Target, a tail assembly chaperone: MANVNFDFNKVKRSFMTVTLKDNRRIVVKMPMKKTFEKLTALQEIDTESMTAEDAMDTMGGLCAEILSNNMTRERVTVQEITENYDIEEMEALIDAYMEFAGGVKNDPN

Starting binder, a nanobody (VHH): DVQLVESGGGLVQPGGSLRLSCAASGRLSFLSTMGWFRQAPGKAREFVVAIRRSGRTFDAVSLEGRFTISRDNAKNTVYLQINSLRPEDTAVYYCASAQRFLGRRGLRPSNFDYWGQGTLVTVSS

The predicted pose of the binder on its target:
């Protein structure tokens, strides 16, 4: 008799390792639905009326969410990101994560 | 609203170089993306290069690094440097702007809101 066993805890997983400026290593997982939706929304929102502060808070919030979705359950706060990283660094992380995740909504197939 | 004015197109020989300019006026958001597209006769408009206001750049892999975008924030102007020109680079080149944060896979014409009039680059021997 043949049995098929599937175990979600044994699924081979893709991950992205991020080294923070304080040298912590964060092993980030693939986006779940809510993060995927936020990445999609970010790319569709008209930013004409956003202040620089709004942009920094939005990008910082997304970075913190990405980094907090990790293998060790370590929490990274928005304040930690916005106080220690500039917009170019935040954008670099978000770009890298979108490439890691396979190009979210904007990939034309 | 944003207005884009291109300059620098012309006739060049294969192997030559050309620099296009795009001056933007109006308010660009902190997360905006500017870029260059091109359209050869009978073909769809295609992505060439882009740059965000932050300075991050993207280029089309198929163009093998021959196309470089740069930005002068003081003049609110982006430049397209085209090197090692080939006859297949003959096209109308368009400057475009999006008031959106765009990842690499979103760098396609439908996501750009503002367009210049285009400048013709002709490569002939």
């Amino acid at each position: 008799m043949a049995n098929v066993n599937f175990d979600f805890n044994k699924v081979k997983r893709s991950f992205m390792t991020v080294t923070l400026k304080d040298n912590r290593r964060i092993v980030v997982k693939m986006p779940m639905k809510k993060t995927f939706e936020k990445l999609t929304a970010l790319q569709e929102i008209d930013t004409e009326s956003m202040t620089a502060e709004d942009a920094m808070d939005t990008m910082g919030g997304l970075c913190a969410e990405i980094l907090s979705n990790n293998m060790t359950r370590e929490r990274v706060t928005v304040q930690e990101i916005t106080e220690n990283y500039d917009i170019e660094e935040m954008e670099a992380l978000i770009d890298a994560y979108m490439e890691f995740a396979g190009g979210v909504k904007n990939d034309p197939n | 609203d944003v207005q884009l004015v291109e300059s620098g197109g012309g006739l060049v020989q294969p192997g030559g170089s050309l620099r296009l300019s795009c001056a933007a006026s109006g308010r660009l958001s902190f997360l905006s993306t500017m870029g260059w597209f091109r359209q050869a006769p009978g073909k769809a408009r295609e992505f060439v290069v882009a740059i965000r206001r932050s300075g991050r750049t993207f280029d089309a892999v198929s163009l093998e690094g021959r196309f470089t975008i740069s930005r002068d924030n003081a003049k609110n102007t982006v430049y397209l440097q085209i090197n090692s020109l080939r006859p297949e680079d003959t096209a109308v080149y368009y400057c475009a702007s999006a008031q959106r944060f765009l990842g690499r896979r979103g760098l396609r014409p439908s996501n750009f809101d503002y367009w210049g009039q285009g400048t013709l680059v002709t490569v002939s021997s």

The site combines hydrophobic helical residues of the target, such as Leu42, Ala55 and Ile87, with acidic Glu91 and Asp95 and a loop around Thr47. All three of the nanobody's binding loops, CDR1 to CDR3, touch it. Residues are numbered sequentially along each chain, without an antibody numbering scheme. All structures and effects here are computed predictions, untested by experiment.

## Mutant 1: Arg108Lys

With Arg108Lys, affinity for the target will probably stay about the same. The CDR3 arginine lies against target Asn106 and hydrogen-bonds to its backbone, whereas lysine finds no lasting partner. That contact therefore seems dispensable. The starting design remains the parent sequence, on which further substitutions are made.

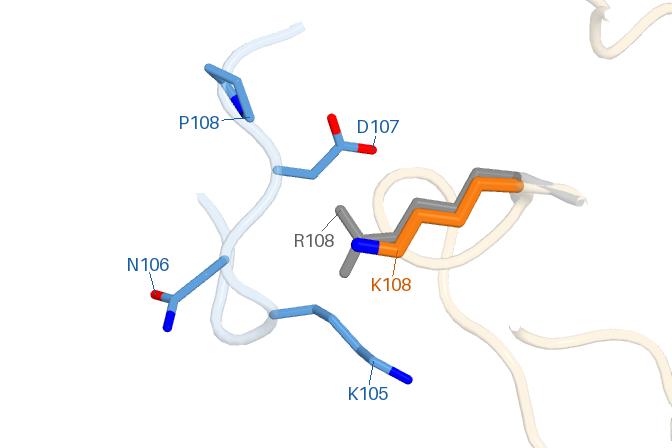
Arg108Lys near target Asn106 and Pro108, with the old side chain gray, the new one orange and target residues blue. Each close-up shows one of several predicted models, with close polar atoms joined by dashes; only those that persist from model to model count as bonds in the text.

## Mutant 2: Asn111Val

Asn111Val appears, in the model, to impair binding. This CDR3 asparagine only grazes target Asn106, and the mutant cannot be placed reliably, so the contacts do not explain the loss. Asn111 is retained.

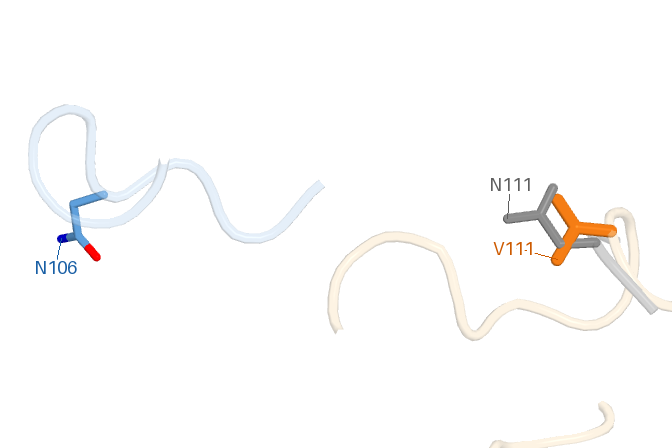
Asn111Val beside target Asn106.

## Mutant 3: Gly103Tyr

For Gly103Tyr, predicted binding is much stronger. The CDR3 glycine offers only a backbone hydrogen bond to target Gln43. Tyrosine keeps it, packs against target Leu39, Gln43, Ile94 and Met98, and hydrogen-bonds to the Leu39 backbone. The ring probably covers exposed hydrophobic surface while its hydroxyl anchors it. This mutant becomes the parent sequence.

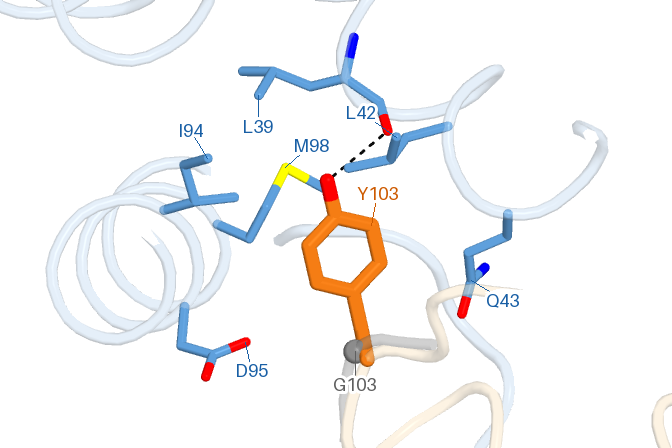
Gly103Tyr among target Leu39, Gln43, Ile94 and Met98.

## Mutant 4: Gln99Asn

When Gln99Asn is introduced, the modelled complex is tighter. At this CDR3 position, both residues hydrogen-bond through their backbone to target Thr47 and rest against target Glu48. The shorter amide may fit the loop more comfortably, although the unchanged contacts do not show why. Asn99 joins Tyr103 in the parent sequence.

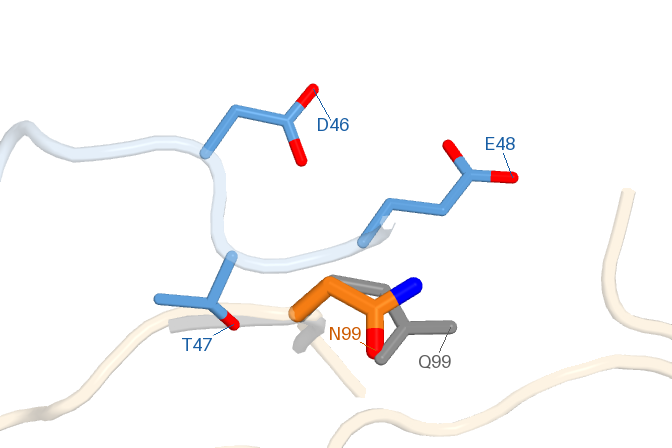
Gln99Asn beside target Asp46, Thr47 and Glu48.

## Mutant 5: Phe58Trp + Asn99Trp + Phe101Thr + Tyr103Ile

Together, these substitutions are expected to weaken the complex greatly. In the parent, CDR2 Phe58 merely brushes target Asp95, while Asn99 holds the target loop, Phe101 meets target Leu42, Met59 and Glu91, and Tyr103 covers the adjoining patch. Removing both CDR3 rings is a plausible cause, but no reliable binding arrangement emerges and no single substitution can be blamed. None is kept.

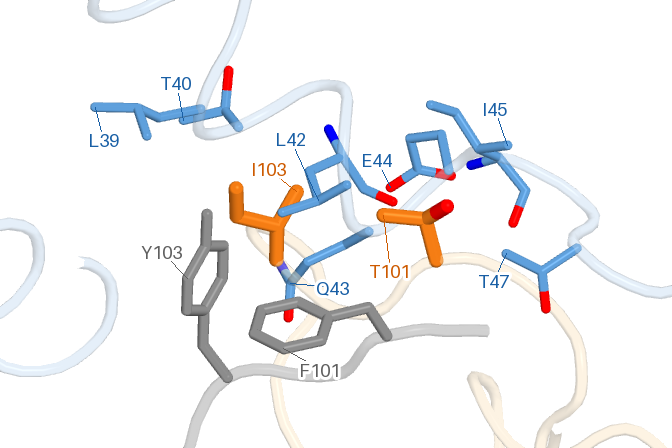
Tyr103Ile and Phe101Thr, overlaid on the parent's pose, near target Leu39, Leu42 and Gln43.

## Mutant 6: Arg56Pro

With Arg56Pro, affinity is predicted to decrease. The CDR2 arginine forms a salt bridge with target Asp95 and lies along target Glu88, Glu91 and Ala92. Proline scarcely reaches Glu91 and offers this acidic surface no positive charge, which may account for the loss. The parent sequence is unchanged.

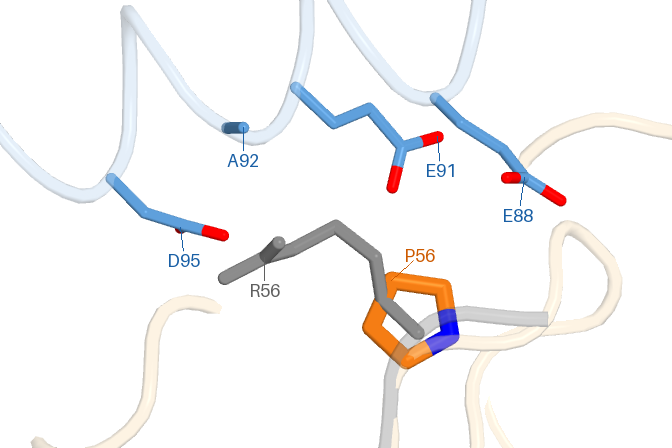
Arg56Pro facing target Glu88, Glu91, Ala92 and Asp95.

## Mutant 7: Tyr103Ser

Tyr103Ser appears to impair modelled binding severely. Serine hydrogen-bonds to target Gln43 but gives up the bond to the target's Leu39 backbone and the packing against Leu39, Ile94 and Met98. New contacts near the target's C terminus seem not to compensate for the missing ring. Tyr103 stays.

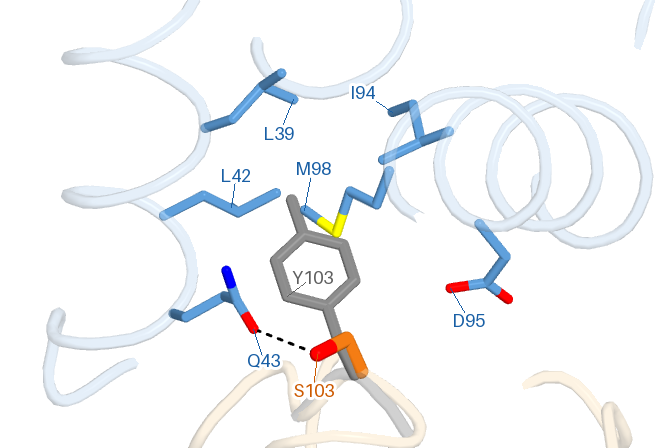
Tyr103Ser among target Leu39, Gln43, Ile94 and Met98.

## Mutant 8: Phe30Leu

For Phe30Leu, computed binding is roughly steady. Either CDR1 side chain contacts target Ala52, Ala55 and Ile87, suggesting that an aliphatic group serves this hydrophobic patch as well as an aromatic one. The parent sequence is unchanged.

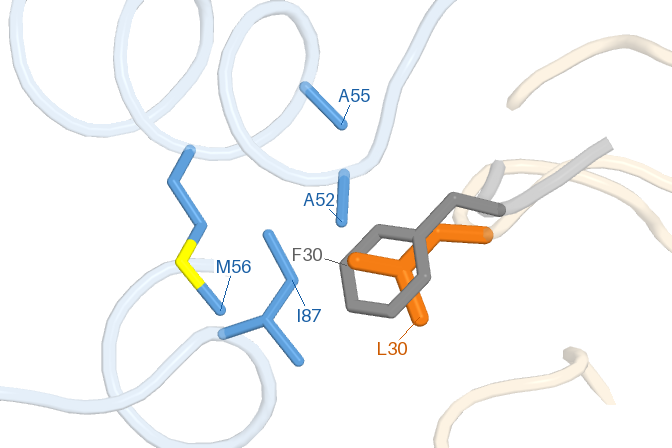
Phe30Leu beside target Ala52, Ala55, Met56 and Ile87.

## Mutant 9: Phe30Leu + Arg56Pro + Arg104Ser + Tyr114Thr

When these substitutions are introduced together, the predicted complex is tighter. Leu30 preserves the hydrophobic contacts of phenylalanine, and Pro56 again forfeits the salt bridge. In CDR3, Ser104 skims target Glu99 and Asn106, as arginine does, and also Pro108, while neither residue at position 114 holds a contact. Elsewhere, binder Leu31, Phe47 and Leu102 gain contacts with target Ile87, Pro108 and Gln43, respectively.

Since Phe30Leu alone is neutral and Arg56Pro alone unfavorable, the gain presumably involves the other substitutions or an interplay within the set. All four enter the parent sequence.

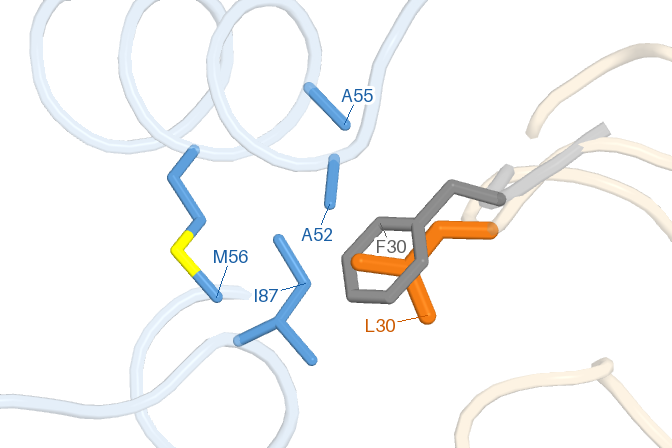
Phe30Leu in the combined mutant, with target Ala52, Ala55, Met56 and Ile87.

## Mutant 10: Phe101Asn

Phe101Asn is expected to weaken the complex sharply. The CDR3 ring nestles against target Leu42, Met59, Glu91 and Ile94. A small polar amide is probably a poor match for these largely hydrophobic surroundings, and the mutant has no dependable modelled position. Phe101 is retained.

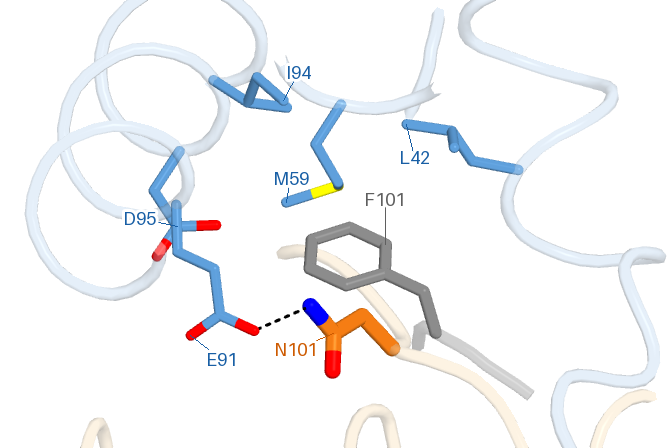
Phe101Asn among target Leu42, Met59, Glu91 and Ile94.

## Mutant 11: Tyr103Gly

With the reversion Tyr103Gly, affinity is predicted to fall steeply. The backbone hydrogen bond to target Gln43 survives, but every side-chain contact disappears. Binder Phe101 now reaches target Met98, apparently without making up the difference. The parent sequence keeps tyrosine.

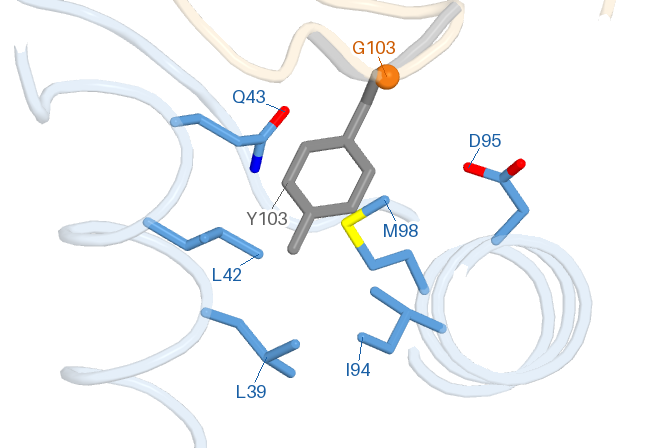
Tyr103Gly among target Leu39, Gln43, Ile94 and Met98.

## Mutant 12: Leu31Phe

Leu31Phe appears to impair computed binding greatly. The CDR1 leucine fits among target Thr47, Ala55, Met59 and Ile87. Phenylalanine keeps these partners and adds Met50, but binder Arg27 and Ser29 lose their hydrogen bonds to the target loop's backbone. The larger ring may wedge the loops apart, so that added packing costs more than it returns. Leu31 stays.

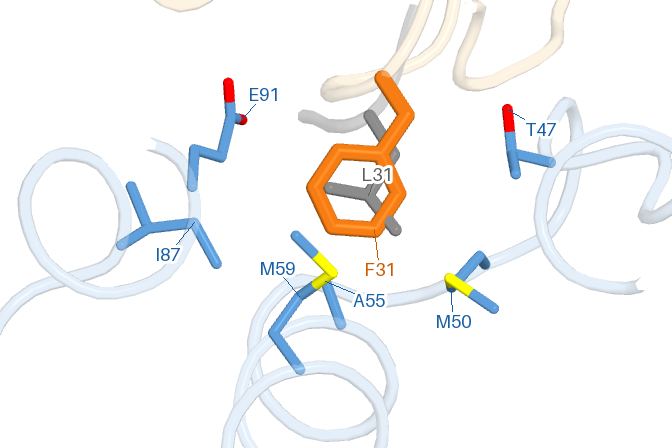
Leu31Phe among target Thr47, Met50, Ala55, Met59 and Ile87.

## Mutant 13: Arg27Tyr + Ser29Thr + Arg100Tyr + Ser104Leu

For this combination, predicted binding is much weaker. In the parent, CDR1 Arg27 hydrogen-bonds to the backbone of target Glu48 and Met50, Ser29 and the backbone of CDR3 Arg100 bond to target Thr47, and Ser104 is peripheral. The substitutions may disturb this network, but the mutant's placement is too uncertain to assign a cause. The set is not carried forward.

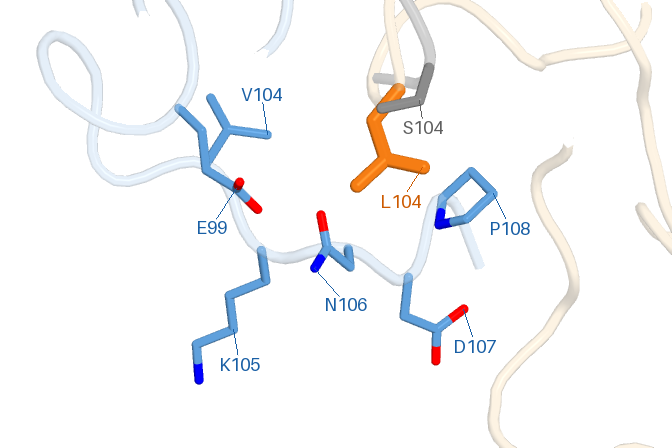
Ser104Leu near target Glu99, Asn106 and Pro108.

## Mutant 14: Asn99Ser

When Asn99Ser is introduced, the modelled complex is weaker. Serine preserves the backbone hydrogen bonds to target Thr47 and the contact with Glu48, but no longer packs against Thr47. As the longer glutamine also fares worse, asparagine may offer the most suitable reach of the three. It remains in the parent sequence.

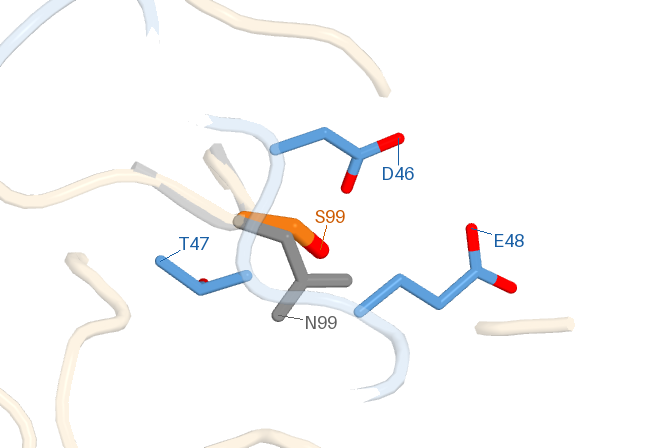
Asn99Ser beside target Asp46, Thr47 and Glu48.

## Mutant 15: Ser29Thr

Ser29Thr is expected to weaken the complex greatly. Threonine still hydrogen-bonds to target Thr47 and adds a contact with Glu48, but loses serine's bond to the Thr47 backbone. Binder Leu30 also parts from target Ala55. The extra methyl group probably displaces a closely fitted CDR1, so Ser29 is kept.

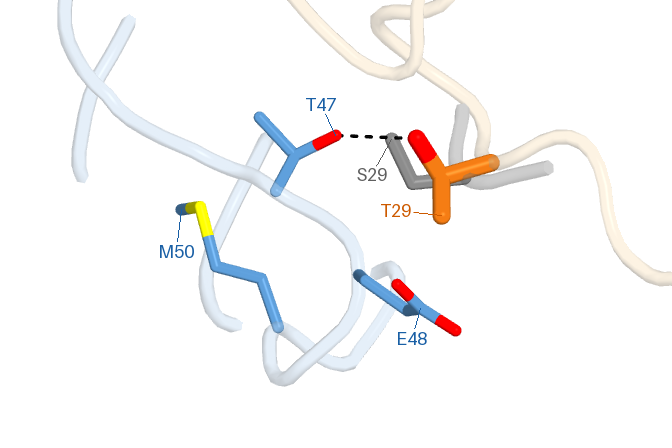
Ser29Thr beside target Thr47, Glu48 and Met50.

## Mutant 16: Phe101Leu

With Phe101Leu, predicted affinity drops sharply, and no trustworthy binding arrangement is found. Leucine is hydrophobic, but may be unable to span target Leu42, Met59, Glu91 and Ile94 as the ring does. Together with Phe101Asn, this suggests that size and flat shape matter here. Phe101 stays.

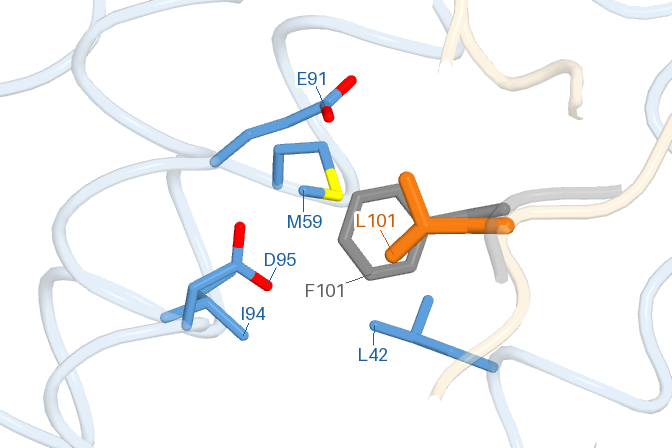
Phe101Leu among target Leu42, Met59, Glu91 and Ile94.

## The resulting design

The best design is mutant 9, which carries Phe30Leu + Arg56Pro + Gln99Asn + Gly103Tyr + Arg104Ser + Tyr114Thr and is predicted to bind far better than the starting nanobody.

Its sequence is: DVQLVESGGGLVQPGGSLRLSCAASGRLSLLSTMGWFRQAPGKAREFVVAIRRSGPTFDAVSLEGRFTISRDNAKNTVYLQINSLRPEDTAVYYCASANRFLYSRGLRPSNFDTWGQGTLVTVSS

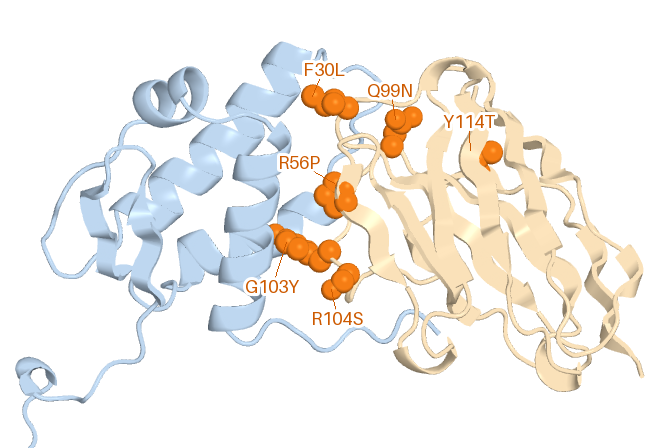
The final complex, with the target pale blue, the binder pale orange and side chains that differ from the start as orange spheres.

The predictions favor two aromatic CDR3 side chains against the target's helices: Phe101 by target Leu42 and Met59, and Tyr103 by target Leu39 and Met98. Every smaller replacement tried is strongly disfavored.

Along the target's Thr47 loop, they favor a precise hydrogen-bonded fit from binder Arg27, Ser29 and Asn99, with Leu31 packed alongside. Extra bulk at binder positions 29 and 31 is best avoided, whereas position 30 accepts leucine or phenylalanine.

On the acidic helix, the favored design pairs binder Arg52 with target Glu91 and Asp95, and binder Ser54 with Glu91, although neither binder residue is varied here. Replacing the neighboring Arg56 with proline is disfavored alone, and is accepted only in the company of other substitutions.